# Editing a nanobody against a prophage MuSo1 transcriptional regulator

The target is a Cro/CI family transcriptional regulator from prophage MuSo1 of Gammaproteobacteria.

Target sequence: MDTLSDRLDELRGNLSYKALAELAGMSESGMRKYFPPFNSLPTIDKALRIARVFNVNLEWLATGQGPKHPEIDAELMARRDEFDEEYALIDGYHITVSAGHGAFNDDHEVKRKLAFRRKWLTFRKLTPDNLVVVFAKGDSMEPTIHSGDSILVDISKNQIEDGSIFVLRLGEELYAKRLQKNFDGGITIISDNRDDYPLQVVPASQLDSLAVIGKVVWAGHDFF

Starting nanobody, numbered sequentially along the chain: QVQLQESGGGLVQPGGSLRLSCAASGRTEYIYAMSWFRQAPGKEREFVAVALSIFGKTFYADSVQGRFTVSRDDAKNTVYLQMNSLKPEDTAVYYCAISRTGWNEGSYQYWGQGTQVTVSS

Predicted complex (target, then binder):
């Protein structure tokens, strides 16, 4: 019984052809042709524009078959809710930061997100909002951390714990390094690749340029 | 050597809003944390909010979560605190603070003089 033109005319109701054409990005004369008595068939792109104006499914508009309106599948929403209850998504950033910015701005350079089980985070006493993932670059922490490794960092833990690995900012660059507190209030920066990277001692007087960003609490290594 | 100047405090009714600003001048390189603290009469100074220079991270005290928003403009070396849905218990002197090294309470090297916020009907 119903044609595409009949469904369009029902959707239009009291809306003028001019107003509808403006909403759909078409000329009034072009829009008028799709309605009785002309009953021209729109091209697929035109039909999609009109379907979007009325928030209806293109298949229903074109054929009368299927649901009239897009609906979020209740089962899909329940599965998404289950995922969000079981997993936290943590933003991943490159650990090496371009020199020359002087400070980070609010433009996020998220490269990917990693999902962690909330049960595991709770067991380790980790709060998702305090976490970021960084991606290691270079070989200074081999064999402990390899280039390309994903590293989970807890930003709430910025007090030095001897022998633990931290992400730190030294000058304009970020590093993952093992830290040791010294008696004089300075720190020793330890690269686990000792053969190629000597220890660095930062005296207390130079700590003003060094920020301890957070503690490395997990690392993931891809074998390909 | 950094100087901090707060502005934007005042008197507001409960449920109202204020926006605080704090401009840093002097040697502003490598500022990591730009933060707000507050101190009500007879109470210890408490953390309110922090904006970190990396990852776009902000953190809030539980008492202000969802009502206050901290932001920073590094081109202007300025931190802002948008305070919405203000309550009488938000009445305090608000201090801007910065750190180059961390954001734990003992890490802040430079403090502003404070700006009074009063929430009263």
């Amino acid at each position: 019984m119903d044609t595409l033109s009949d469904r369009l005319d029902e959707l239009r109701g009291n809306l003028s052809y001019k107003a509808l054409a403006e909403l759909a990005g078409m000329s009034e004369s072009g829009m008028r042709k799709y309605f009785p008595p002309f009953n021209s068939l729109p091209t697929i792109d035109k039909a999609l524009r009109i379907a979007r104006v009325f928030n209806v499914n293109l298949e229903w508009l074109a054929t009368g078959q299927g649901p009239k309106h897009p609906e979020i599948d209740a089962e899909l929403m329940a599965r998404r809710d289950e995922f969000d209850e079981e997993y936290a998504l943590i933003d991943g950033y490159h650990i090496t930061v371009s020199a020359g910015h002087g400070a980070f701005n609010d433009d996020h350079e998220v490269k990917r997100k990693l999902a962690f089980r909330r049960k595991w985070l709770t067991f380790r006493k980790l709060t998702p909002d305090n976490l970021v993932v960084v991606f290691a670059k270079g070989d200074s922490m081999e064999p402990t951390i390899h280039s390309g490794d994903s590293i989970l960092v807890d930003i709430s833990k910025n007090q030095i714990e001897d022998g633990s690995i931290f992400v730190l900012r030294l000058g304009e660059e970020l590093y993952a390094k093992r830290l040791q507190k010294n008696f004089d209030g300075g720190i020793t920066i330890i690269s686990d690749n000792r053969d190629d990277y000597p220890l660095q001692v930062v005296p207390a007087s130079q700590l003003d340029s060094l920020a301890v960003i957070g503690k490395v609490v997990w690392a993931g290594h891809d074998f390909f | 050597q950094v100087q901090l100047q707060e502005s934007g405090g005042g008197l507001v009714q409960p449920g109202g809003s204020l926006r605080l600003s704090c401009a840093a001048s002097g040697r502003t390189e490598y500022i990591y944390a730009m933060s707000w603290f507050r101190q009500a009469p007879g109470k210890e100074r408490e953390f309110v909010a922090v904006a970190l220079s990396i990852f776009g991270k902000t953190f809030y005290a539980d008492s202000v979560q969802g009502r206050f928003t901290v932001s920073r403009d590094d081109a202007k070396n300025t931190v802002y605190l948008q305070m919405n849905s203000l309550k009488p218990e938000d009445t305090a002197v608000y201090y801007c603070a910065i750190s180059r090294t961390g954001w734990n309470e003992g890490s802040y090297q430079y403090w502003g003089q404070g700006t009074q916020v009063t929430v009263s009907s």

All structures and binding effects described here are computed predictions, not measurements.

## Trial 1: S53N+I54L+G56L

With S53N+I54L+G56L in place, the modelled binder appears to underperform the baseline, here the starting design. In CDR2, Asn53 keeps serine's hydrogen bond to target Arg169, and Leu56 reaches target His108. However, Leu54 retains target Ile213 while losing Phe104 and Leu174, which may outweigh the new contact.

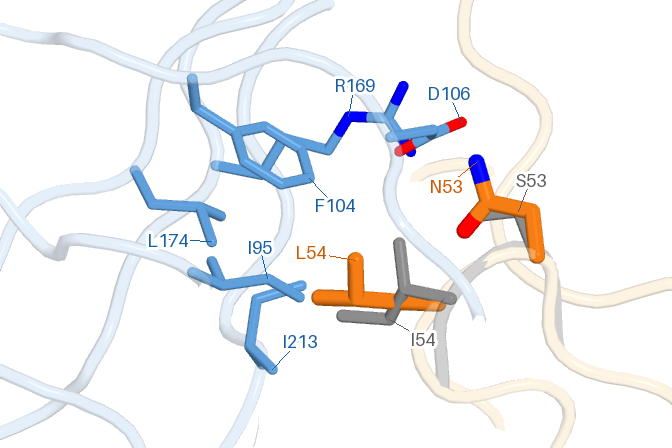
I54L and S53N near target Phe104, Arg169, Leu174 and Ile213, with old side chains gray, new ones orange and target residues blue. Each close-up shows one of several predicted models, with close polar atoms joined by dashes; the discussion ignores those that don't recur across predictions.

## Trial 2: Y30R+F55M

Predicted affinity for Y30R+F55M is severely compromised. In the baseline, binder Tyr30 rests against target Gly171 and Glu172, while binder Phe55 covers a hydrophobic target patch of Tyr93, Val132, Val134 and Ile155. The variant cannot be placed reliably, so blaming either lost ring is guesswork.

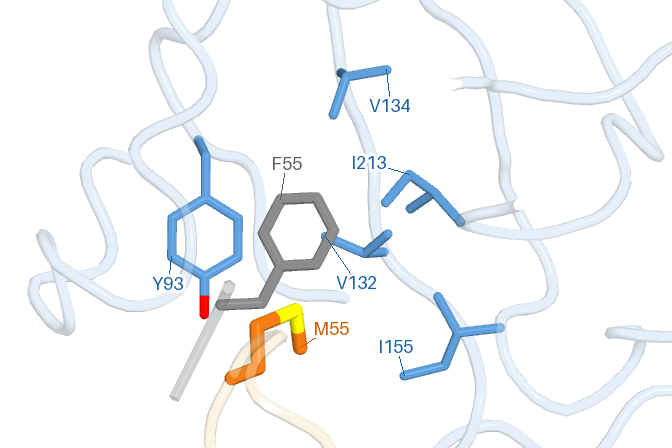
F55M beside target Tyr93, Val132, Val134 and Ile155.

## Trial 3: Y32F+I54N+F55L

The binder receives Y32F+I54N+F55L, and the computed outcome is a decline in binding. It docks differently: its residue 32 leaves target Ala211 and Ile213 for the target's Phe54 and Asn55. Binder Asn54 only grazes target Arg52, and binder Leu55 finds no lasting partner. A less hydrophobic CDR2 tip plausibly anchors the original pose less well.

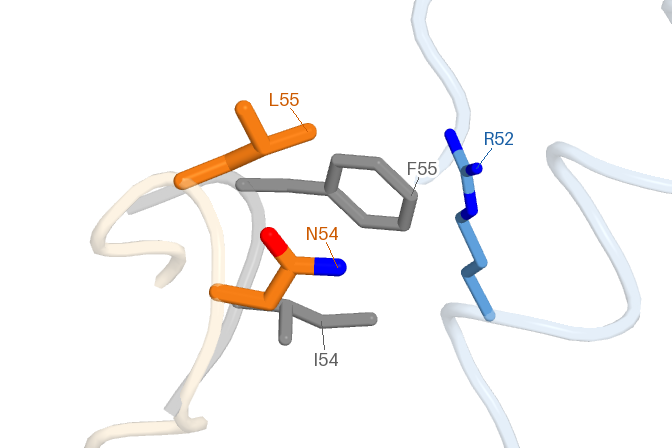
F55L and I54N with target Arg52, the old binder overlaid on the new pose.

## Trial 4: S53L+R100K+N104Q

With S53L+R100K+N104Q, the predicted complex seems more loosely bound. Binder Leu53 loses serine's hydrogen bond to target Arg169, and neighboring Ile54 leaves target Leu174. Backbone hydrogen bonds now link binder Leu53 and Lys100 to target His108 and Arg169, respectively, while binder residue 104 moves its hydrogen bond from target Asn158 to the Ser156 backbone. These replacements apparently fail to compensate.

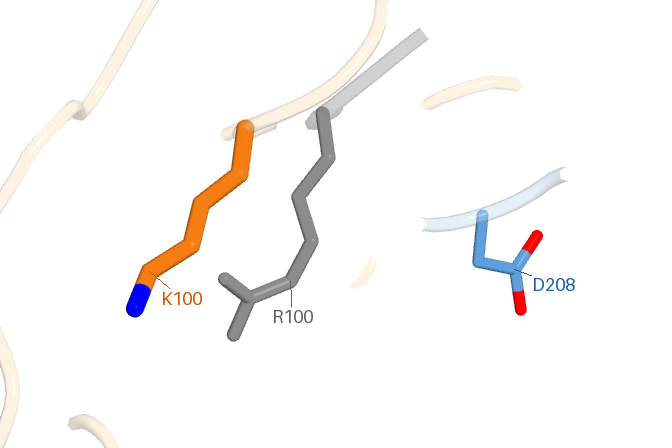
R100K beside target Asp208.

## Trial 5: Y30Q+Y32W+K57R

Once Y30Q+Y32W+K57R is made, the modelled interaction is undermined. Binder Arg57 adds a salt bridge to target Asp91 and a hydrogen bond to the target's Leu131 backbone. Yet binder Gln30 and Trp32 give up target Glu172 and Ala211, and binder Ser53 and Ile54 lose target Arg169 and Leu174. These scattered losses may cost more than the charge pair supplies.

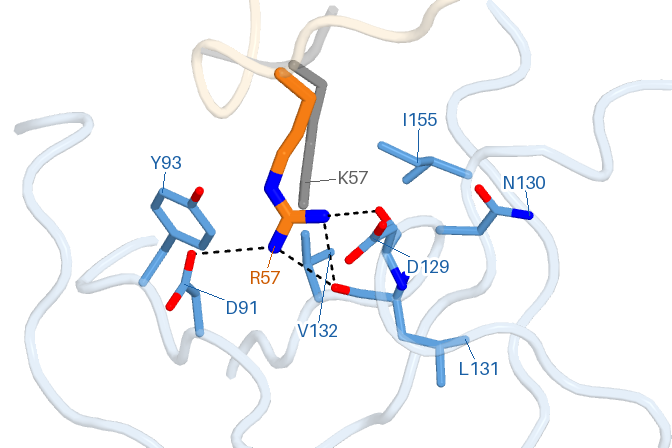
K57R among target Asp91, Asp129, Leu131 and Ile155.

## Trial 6: F55A+T101I+W103K

The F55A+T101I+W103K form is predicted to grip the target far less tightly. No dependable pose emerges. Alanine removes the ring covering the hydrophobic patch, while the other edits alter CDR3, where Thr101 and Trp103 hydrogen-bond to the target backbone at Val212 and Ile155 in the baseline. Any of the three could contribute.

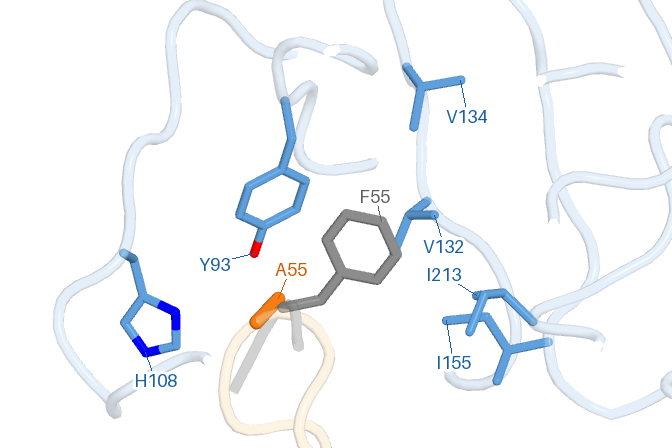
F55A overlaid on the earlier pose, near target Tyr93, Val132, Val134 and Ile155.

## Trial 7: S53E+G56P+F59A

With S53E+G56P+F59A in place, the binder is predicted to fall far short of the baseline. Its placement is uncertain, leaving no evidence that binder Glu53 pairs with serine's old partner, target Arg169. Proline may distort CDR2, and Ala59 lacks the ring that lies against target Asn130 and Ile155.

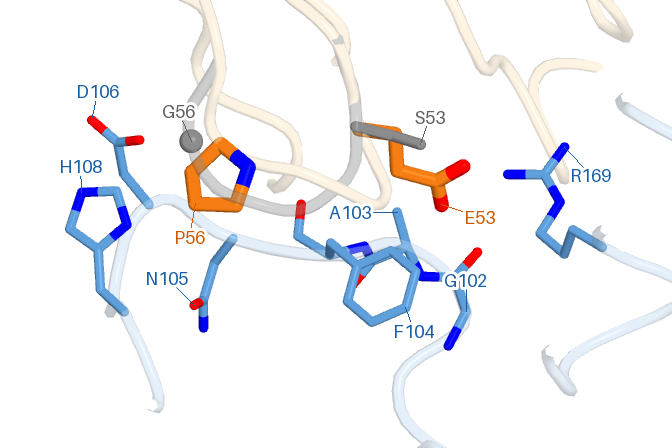
S53E and G56P overlaid on the earlier pose, near target Phe104, His108 and Arg169.

## Trial 8: Y30G+Y32H+G102T

Predicted affinity for Y30G+Y32H+G102T is improved, and this becomes the baseline. Where glycine only brushes target Asn158, binder Thr102 packs against both Asn158 and Val212. Binder Phe55 gains target Ile213, binder Phe59 gains target Ser156, and binder Thr101 hydrogen-bonds to the target's Leu207 backbone.

CDR1 actually sheds contacts: Gly30 scarcely reaches target Arg169, and His32 keeps only target Ala211. Binder Trp103 and Asn104 also lose their original hydrogen bonds. A smaller CDR1 and fuller CDR3 may seat the binder better, but no edit is isolated.

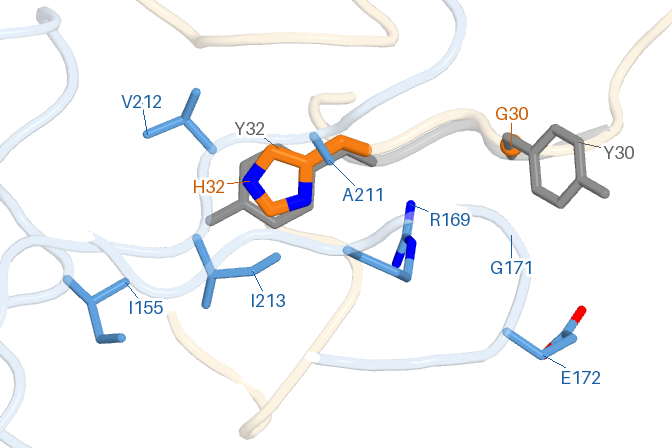
Y32H and Y30G near target Arg169, Gly171, Glu172, Ala211 and Ile213.

## Trial 9: S53V+F59Y

The next change is S53V+F59Y, and predicted binding declines sharply. Binder Val53, lacking a hydroxyl, trades the bond to target Arg169 for a backbone hydrogen bond with target His108. Binder Tyr59 keeps target Ile155 but loses Asn130 and Ser156. CDR3 also loses hydrogen bonds to target Leu207 and Asn158, suggesting that the disturbance spreads.

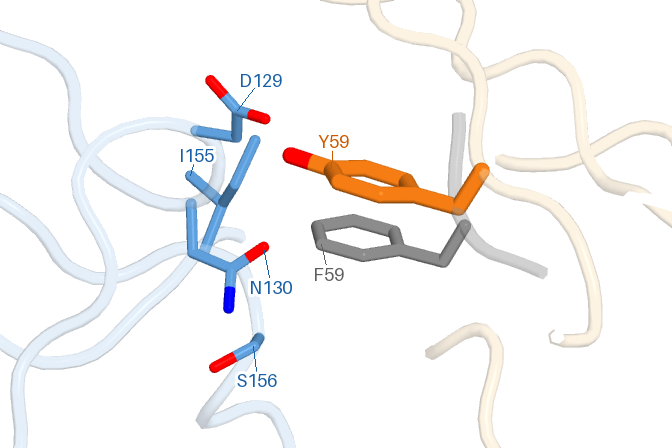
F59Y beside target Asn130, Ile155 and Ser156.

## Trial 10: I54L+R100Y

With I54L+R100Y, the modelled complex seems more tightly bound, and both edits join the baseline. Their partners are unchanged: target Leu174 and Ile213 for binder Leu54, target Asp208 for binder Tyr100. Elsewhere, binder Arg27 gains a salt bridge to Asp208, and binder Gly30 and Thr101 gain hydrogen bonds to target Arg169 and Leu210.

Removing Arg100 may free the aspartate to pair with Arg27. Note that Leu54 keeps Leu174 here, unlike in trial 1, so its fit seems to depend on its surroundings.

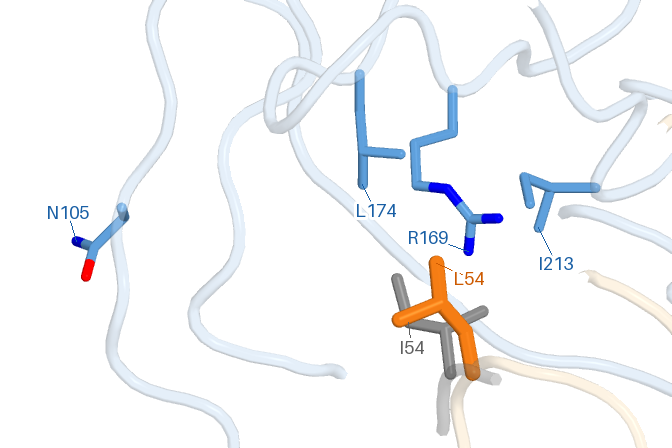
I54L beside target Arg169, Leu174 and Ile213.

## Trial 11: L54F+F59L+Y110M

Once L54F+F59L+Y110M is made, the computed interaction is badly undermined. Without a trustworthy pose, contacts cannot explain why. Binder Phe54 might crowd target Leu174 and Ile213, and binder Leu59 offers less flat surface than phenylalanine. The replaced binder Tyr110 only skims target Asp208.

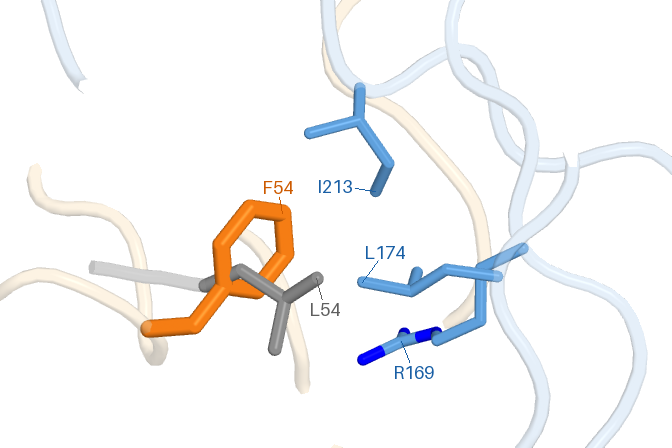
L54F near target Arg169, Leu174 and Ile213.

## Trial 12: F59L+Y100F

The F59L+Y100F form is expected to hold the target less tightly. Binder Leu59 loses target Asn130, while binder Phe100 still meets target Asp208 without the hydroxyl. Target Ile155 gains binder Leu52 but loses binder Phe55, and binder Thr101 drops its bond to target Leu210. Even conservative edits seem able to unsettle nearby anchors.

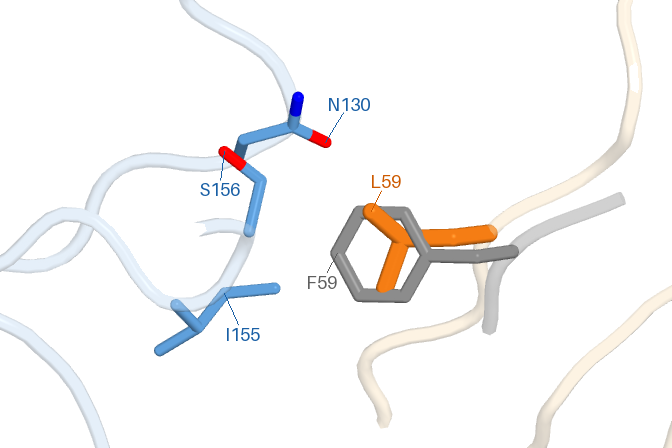
F59L beside target Asn130, Ile155 and Ser156.

## Trial 13: G30V+F59Y+T101S

With G30V+F59Y+T101S in place, the modelled binder appears to trail the baseline. Binder Val30 touches target Arg169 without glycine's backbone hydrogen bond. Binder Tyr59 hydrogen-bonds to target Asn130 but leaves Ile155 and Ser156. Binder Ser101 keeps the bonds to target Leu210 and Val212 yet loses Leu207, perhaps because threonine's methyl both packs and orients the hydroxyl.

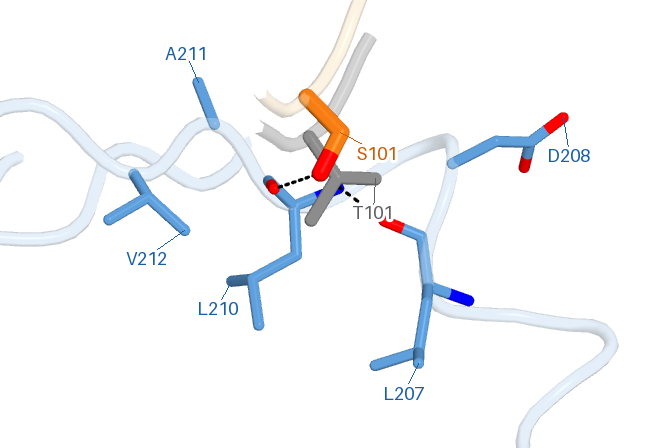
T101S near target Leu207, Leu210 and Val212.

## Trial 14: G30I+S53Y+W103Y

Computed affinity for G30I+S53Y+W103Y is heavily compromised. In the baseline, binder Gly30 and Ser53 both hydrogen-bond to target Arg169, and binder Trp103 lies against target Ser156 and Asn158. Crowding around the arginine or a smaller ring at 103 could be responsible, but there is no reliable pose to check.

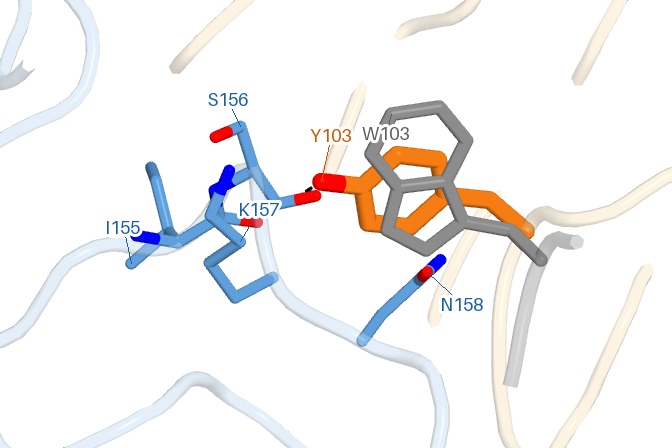
W103Y beside target Ser156 and Asn158.

## Trial 15: E29K+F55R+T101N

The binder takes on E29K+F55R+T101N, and the predicted result is a steep decline in binding. No convincing arrangement is found. In the baseline pose, binder Arg55 would push a charge into the hydrophobic patch, and binder Asn101 might not reproduce threonine's bonds to target Leu207 and Leu210. Binder Glu29 has no stable contact to lose.

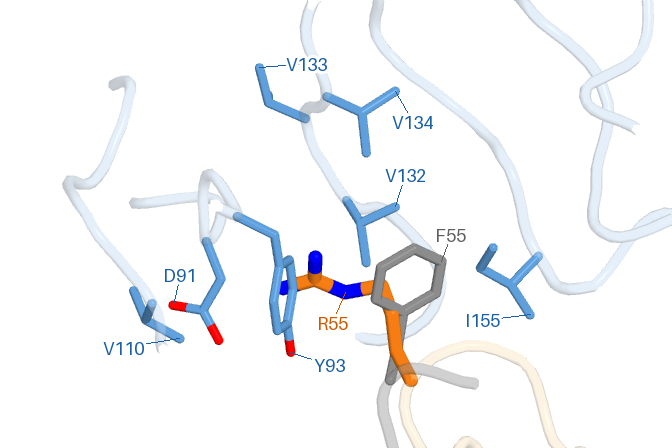
F55R overlaid on the earlier pose, near target Tyr93, Val132, Val134 and Ile155.

## The resulting design

The best design comes from trial 10 and carries Y30G+Y32H+I54L+R100Y+G102T. It is predicted to bind far better than the starting nanobody, with a confidently modelled interface.

Final sequence: QVQLQESGGGLVQPGGSLRLSCAASGRTEGIHAMSWFRQAPGKEREFVAVALSLFGKTFYADSVQGRFTVSRDDAKNTVYLQMNSLKPEDTAVYYCAISYTTWNEGSYQYWGQGTQVTVSS

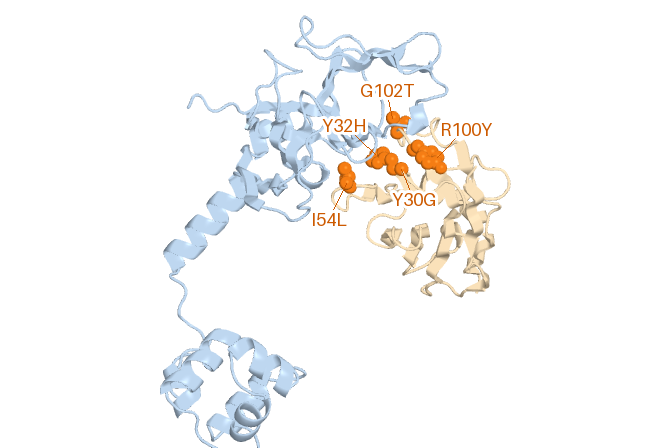
The whole final complex, with the target pale blue, the binder pale orange and side chains that differ from the start as orange spheres.

## What this target wants from a binder

Because every trial combines edits, preferences at single positions are inferences. In CDR2, the predictions favor Phe55 on the target patch of Tyr93, Ile95, Val132, Val134, Ile155 and Ile213, with leucine or isoleucine at 54 against target Leu174. They also favor a small, polar Ser53 for target Arg169, and Phe59 spanning target Asn130, Ile155 and Ser156.

In CDR3, they favor Thr101 bonding to the target backbone at Leu207, Leu210 and Val212, Thr102 packing alongside, and Trp103 and Asn104 against the target loop around Asn158. Binder Tyr100 and Arg27 share target Asp208, while CDR1 does well with the smaller Gly30 and His32.

The predictions disfavor designs that enlarge binder residue 53, replace either phenylalanine at 55 or 59, or alter Thr101. They also argue against adding a polar contact at the expense of existing packing.